A binder for this site on ribonuclease P protein subunit p14 from Thunnus faced a mixed chemical problem. The surface combined a helix, strands and loops, with hydrophobic side chains lying beside polar backbone groups, and covering the former risked burying the latter without hydrogen-bond partners. All structures and changes in binding described here were computed, and none was checked by experiment.

The target sequence was: MKPVDQKEEPAVYQRVVLKNASPYNYMKVCLVLEDESTRLTAVELKQFIITGLKSLYGEVGAALPFDLLKYNEDTFTALLRVYSKGLVKLWSSLTLLGSYQNQACAFRVLQVSPFLLALTGDSRELQLD

The starting binder, a nanobody, was: QVQLQESGGGLVQAGGSLRLSCAAAGRTSDLQATGWFRQAPGKEREFVGTMFWILNIPYYADSVKGRFIISRDNAKNTVYLQMNSLKPEDTAVYYCAASLFTTVLASWYKYWGQGTQVTVSS

Numbering ran sequentially along each chain and followed no antibody scheme. Each round altered the best design so far, called the reference.

In round 1, L to F at position 100 and T to R at position 103, both in the binder's CDR3, were predicted to weaken binding greatly. The backbone of L100 had hydrogen-bonded to target R108, and T103 to the backbone of target T95. The variant could not be placed reliably, so neither substitution could be singled out.

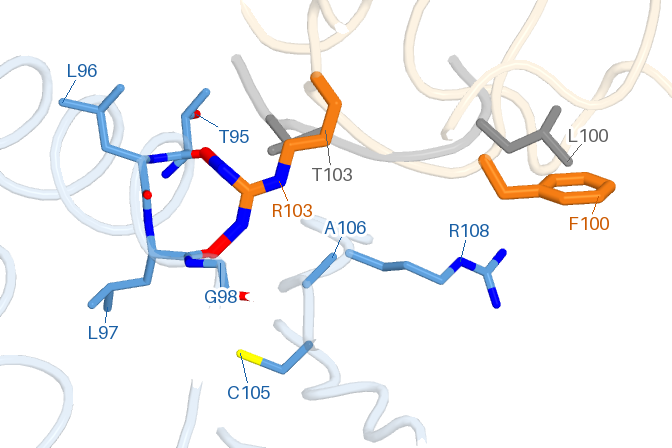
Binder L to F at 100 and T to R at 103 near target T95 and R108, with old side chains gray, new ones orange and target residues blue. The close-ups each come from a single predicted structure, whose polar contacts are dashed; the description keeps to bonds found in a majority of the models.

Round 2's substitution, Y to H at position 59 in CDR2, outperformed the reference in predicted binding and was kept. The tyrosine had grazed target L56, S92 and L96, while the histidine grazed only S92. A smaller ring may have fitted more easily beside the helix, but such faint contacts explained little.

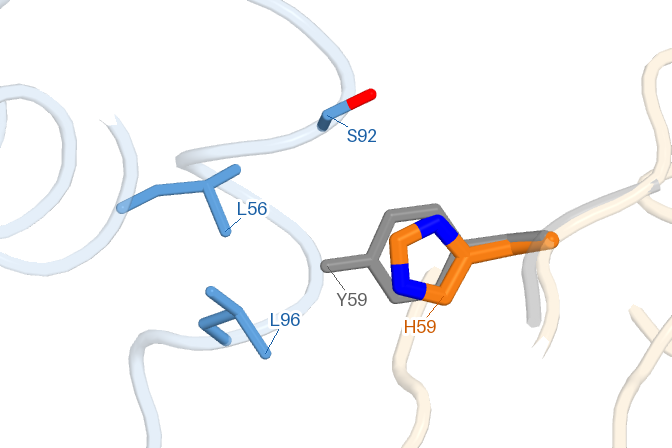
Binder Y to H at 59, with target L56, S92 and L96.

With D to P at position 30 and V to Q at position 104 in round 3, predicted binding appeared greatly diminished. D30 in CDR1 had only brushed target R108, whereas V104 in CDR3 had packed against target T95 and shared a backbone hydrogen bond with it. No dependable complex emerged to show which change mattered.

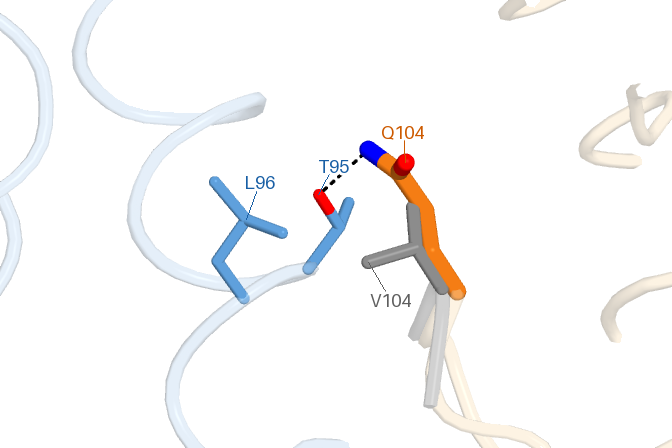
Binder V to Q at 104, with target T95 and L96.

In round 4, F to I at position 52 and L to F at position 100 were predicted to strengthen binding, and both were carried forward. I52 in CDR2 still lay against target W91 and T95, and F100 kept the backbone bond to target R108. Around them, binder I57 gained packing with target V88 and binder H59 with S92 and T95, while some contacts with target V109 and V112 lapsed. CDR2 seemed to have settled toward the helix.

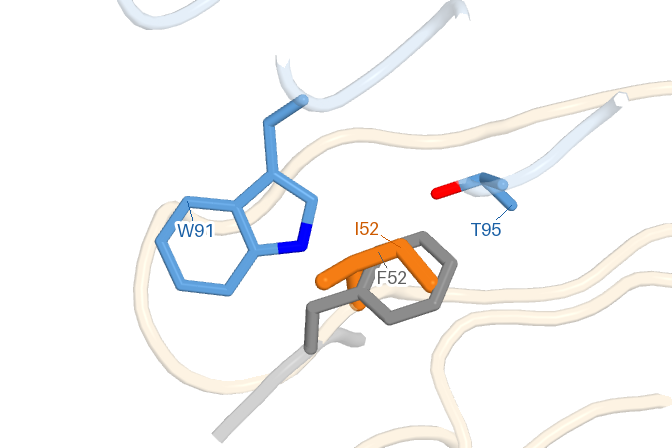
Binder F to I at 52, with target W91 and T95.

Round 5's pair, I to F at position 52 and L to W at position 105, fell far below the reference in the prediction. In CDR3, the tryptophan replaced leucine's packing against target G98 with a hydrogen bond to its backbone and reached target A104. However, F52 traded target W91 for L96, and CDR2 lost contacts with V88 and S92, suggesting a poorer fit along the helix.

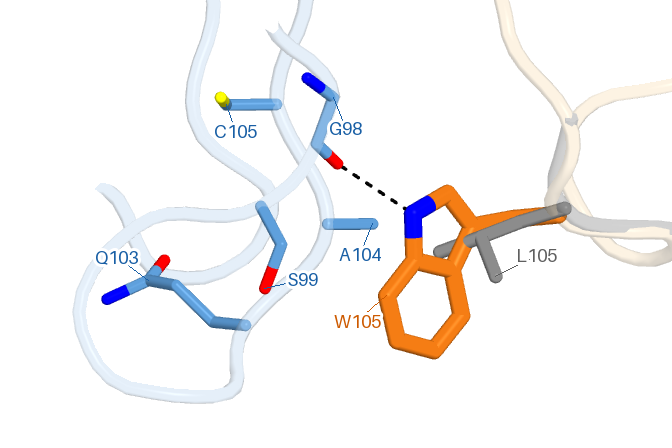
Binder L to W at 105 near target G98 and A104, with the old binder laid onto the new pose.

In the presence of I to H at position 52 and T to G at position 102, in round 6, modelled binding dropped sharply. T102 in CDR3 had hydrogen-bonded to target W91 and T95 and packed against W91 and F107. Glycine retained only the backbone bond to F107, while H52 exchanged target T95 for V109. Losing the threonine side chain was a plausible cause, though not an isolated one.

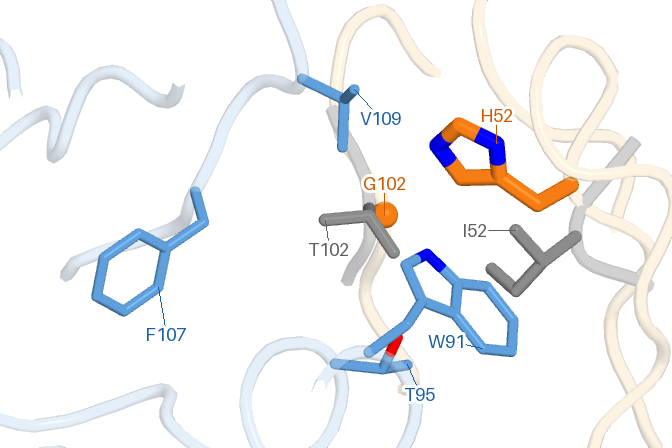
Binder I to H at 52 and T to G at 102, with target W91, T95, F107 and V109.

In round 7, L to H at position 55 and T to Y at position 102 were predicted to weaken binding severely. L55 in CDR2 had covered target L87, V88 and W91, and the variant found no convincing placement. Histidine may have been too polar for that patch, or tyrosine too large for the threonine's space by target W91 and F107.

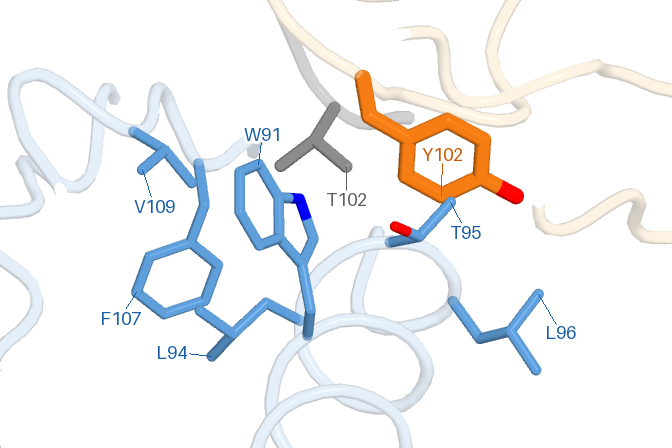
Binder T to Y at 102 near target W91, T95 and F107, with the variant laid onto the earlier pose.

Round 8's substitutions, D to S at position 30 and F to L at position 101, roughly matched the reference in predicted binding and were not adopted. Serine, like aspartate, only skimmed target R108. In CDR3, leucine kept the phenylalanine's contacts with target V32, A106 and R108 but lost F107, so an aromatic ring seemed dispensable there.

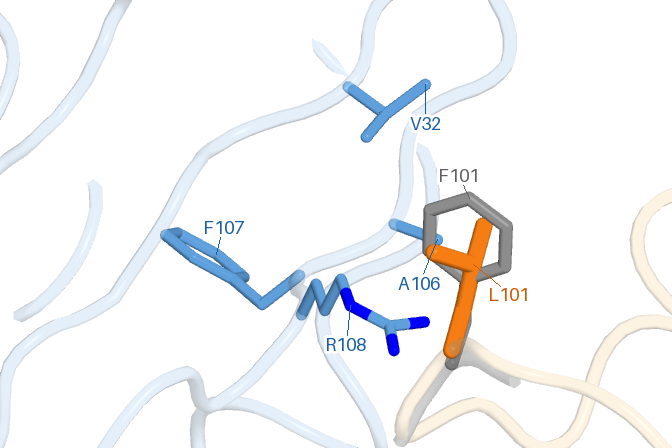
Binder F to L at 101, with target V32, A106, F107 and R108.

With I to V at position 52 and T to N at position 103 in round 9, computed binding appeared much reduced. I52 had rested on target W91 and T95, while T103 had made only glancing contact with target T95 and A106. Without a trustworthy model of the new complex, the cause remained unclear.

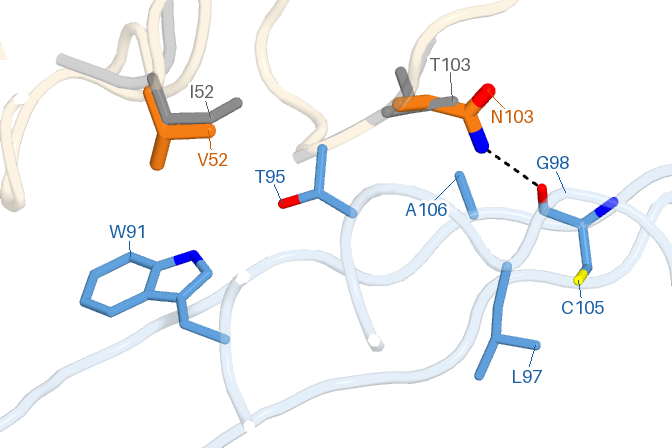
Binder I to V at 52 and T to N at 103, with target W91, T95 and A106.

In round 10, T to E at position 102 and W to R at position 108 were predicted to weaken binding greatly. T102 had bonded to target W91 and T95, and W108 in CDR3 had covered target V32, C105 and A106 while bonding to the C105 backbone. No reliable arrangement was found, perhaps because both substitutions brought charges to largely nonpolar surfaces, where shedding water is costly.

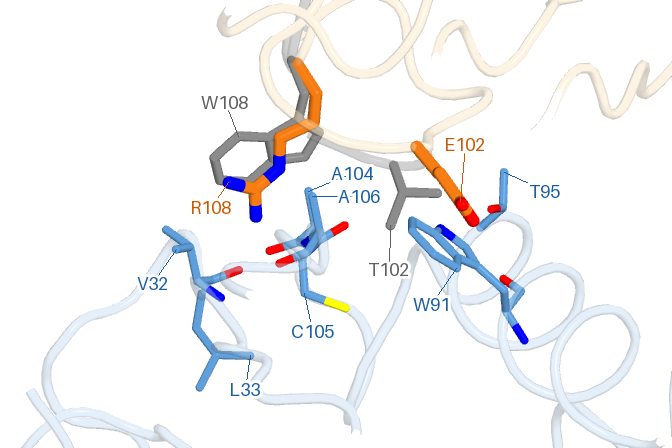
Binder T to E at 102 and W to R at 108 near target V32, W91, T95 and C105, with the variant laid onto the earlier pose.

Round 11's lone substitution, V to Q at position 104, underperformed the reference by a wide predicted margin. Valine had packed against target L96, whereas glutamine lay against T95 and made a backbone bond with it. Binder I52 and H59 both lost their packing with T95, and binder F100 its bond to target R108. The longer, polar side chain may have displaced its neighbours.

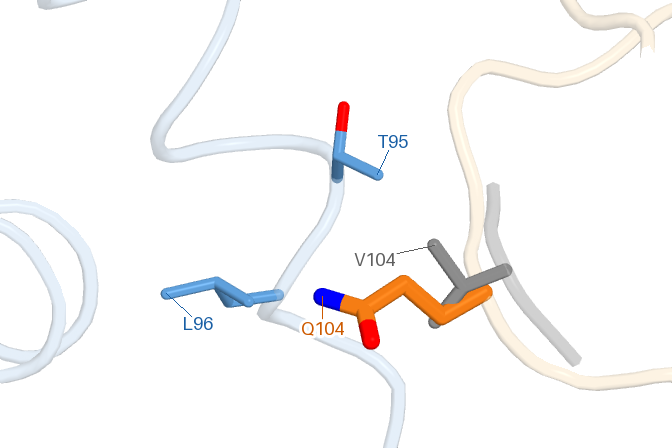
Binder V to Q at 104, beside target T95 and L96.

In the presence of L to M at position 55 and I to F at position 57, in round 12, predicted binding appeared diminished. Both CDR2 residues still touched target V88, but M55 lost target L87 and F57 lost W91. Since both remained hydrophobic, shape probably mattered here as well.

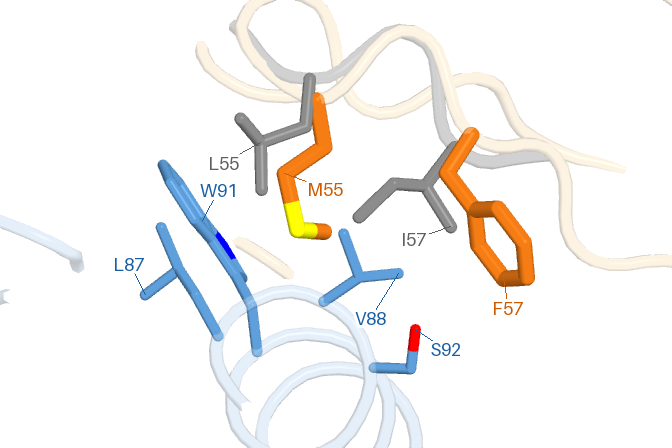
Binder L to M at 55 and I to F at 57, with target L87, V88 and W91.

In round 13, I to K at position 57 and F to V at position 101 were predicted to cost a great deal of binding. No credible complex was obtained. Lysine would have put a charge where isoleucine met target V88 and W91, and valine may have been too short for the surface around target V32 and A106.

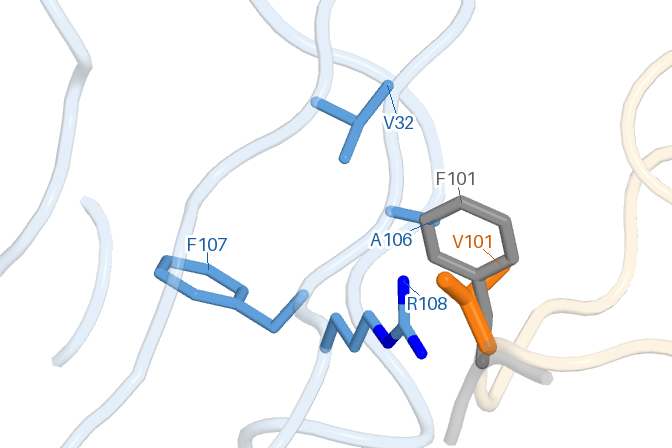
Binder F to V at 101, with target V32, A106, F107 and R108.

Round 14's pair, I to V at position 52 and F to L at position 101, trailed the reference in the prediction. L101 kept all the phenylalanine's partners, but V52 lost target T95, and binder T102 no longer packed against target W91. Because leucine had been tolerated in round 8, the shorter side chain at 52 was the likelier cause.

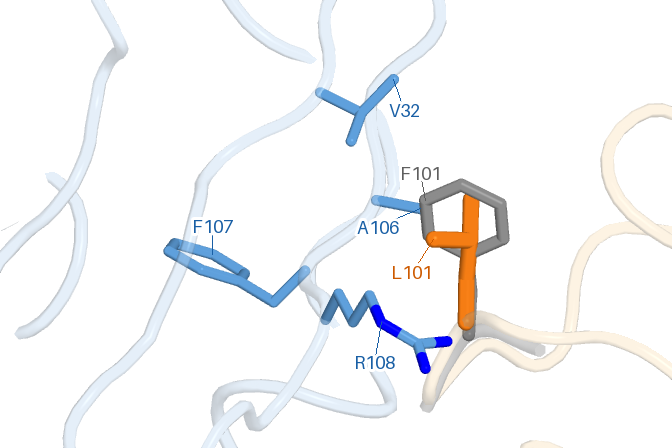
Binder F to L at 101, beside target V32, A106, F107 and R108.

With I to F at position 52 alone, in round 15, modelled binding appeared greatly diminished. Phenylalanine touched the same target residues, W91 and T95, but binder I57 lost V88 and binder H59 lost S92, while other CDR2 residues reached target L110 and V112. This reversal pointed to isoleucine as the source of round 4's gain, probably because it let its neighbours sit against the helix.

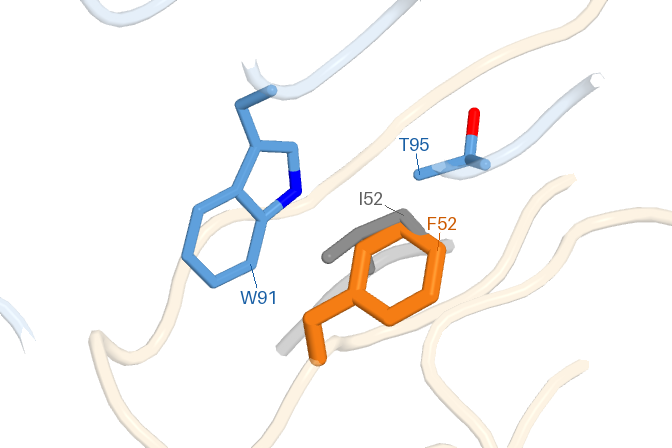
Binder I to F at 52, with target W91 and T95.

In round 16, H to N at position 59 was predicted to weaken binding sharply. Histidine by then packed against target S92, T95 and L96, and asparagine replaced all of that with a hydrogen bond to T95. The bond apparently could not make up for the surface the ring had covered.

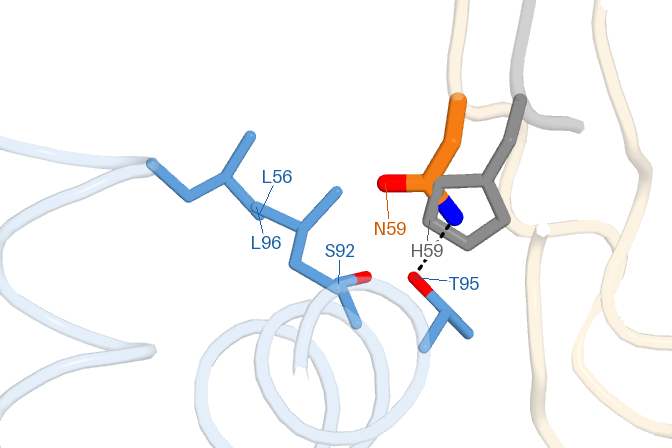
Binder H to N at 59, with target S92, T95 and L96.

Round 17's substitutions, F to L at position 100 and L to F at position 105, outperformed the reference in predicted binding and were kept. L100 preserved the backbone bond to target R108, while F105 retained target G98 and added L96. Binder D30 and V104 gained backbone bonds to target R108 and T95, respectively, and binder W108 reached target A104. The ring's broader coverage was a plausible reason, although neither substitution was tested alone.

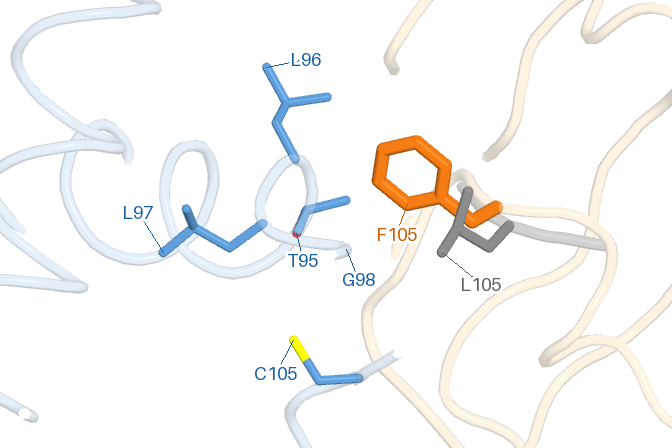
Binder L to F at 105, with target L96, L97 and G98.

This design was the best overall and was predicted to bind far better than the start, from which it differed by I52, H59 and F105.

Its sequence was: QVQLQESGGGLVQAGGSLRLSCAAAGRTSDLQATGWFRQAPGKEREFVGTMIWILNIPHYADSVKGRFIISRDNAKNTVYLQMNSLKPEDTAVYYCAASLFTTVFASWYKYWGQGTQVTVSS

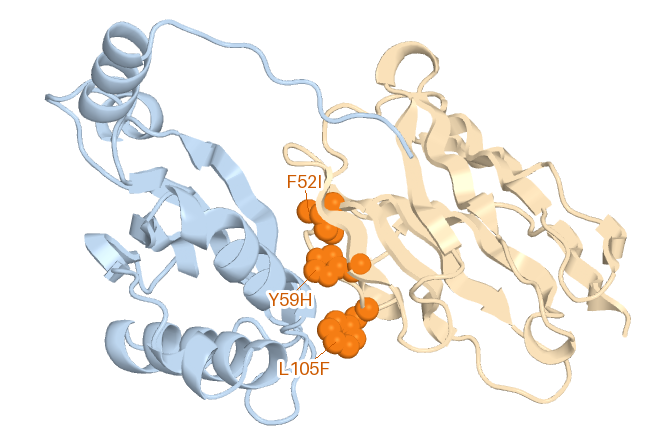
The whole final complex, with the target pale blue, the binder pale orange and side chains that differ from the start as orange spheres.

The predictions favored a binder that covered the target helix with closely fitted CDR2 side chains. That meant isoleucine at 52, aliphatic residues at 54, 55 and 57 around target L87, V88 and W91, and histidine at 59 against target S92 and T95. In CDR3 they favored a small hydrogen-bonding threonine at 102, bridging helix and strand, a compact valine at 104 and probably phenylalanine at 105. Phenylalanine or leucine at 101 and tryptophan at 108 covered the patch around target V32 and A106, while position 100 contributed through its backbone.

The clearest things to avoid were phenylalanine at 52, asparagine at 59 and glutamine at 104. Paired substitutions also argued, less directly, against shortening 52, resizing 102 or placing charges at 57, 102, 103 and 108. A new hydrogen bond was generally not predicted to pay when it came at the expense of packing along the helix.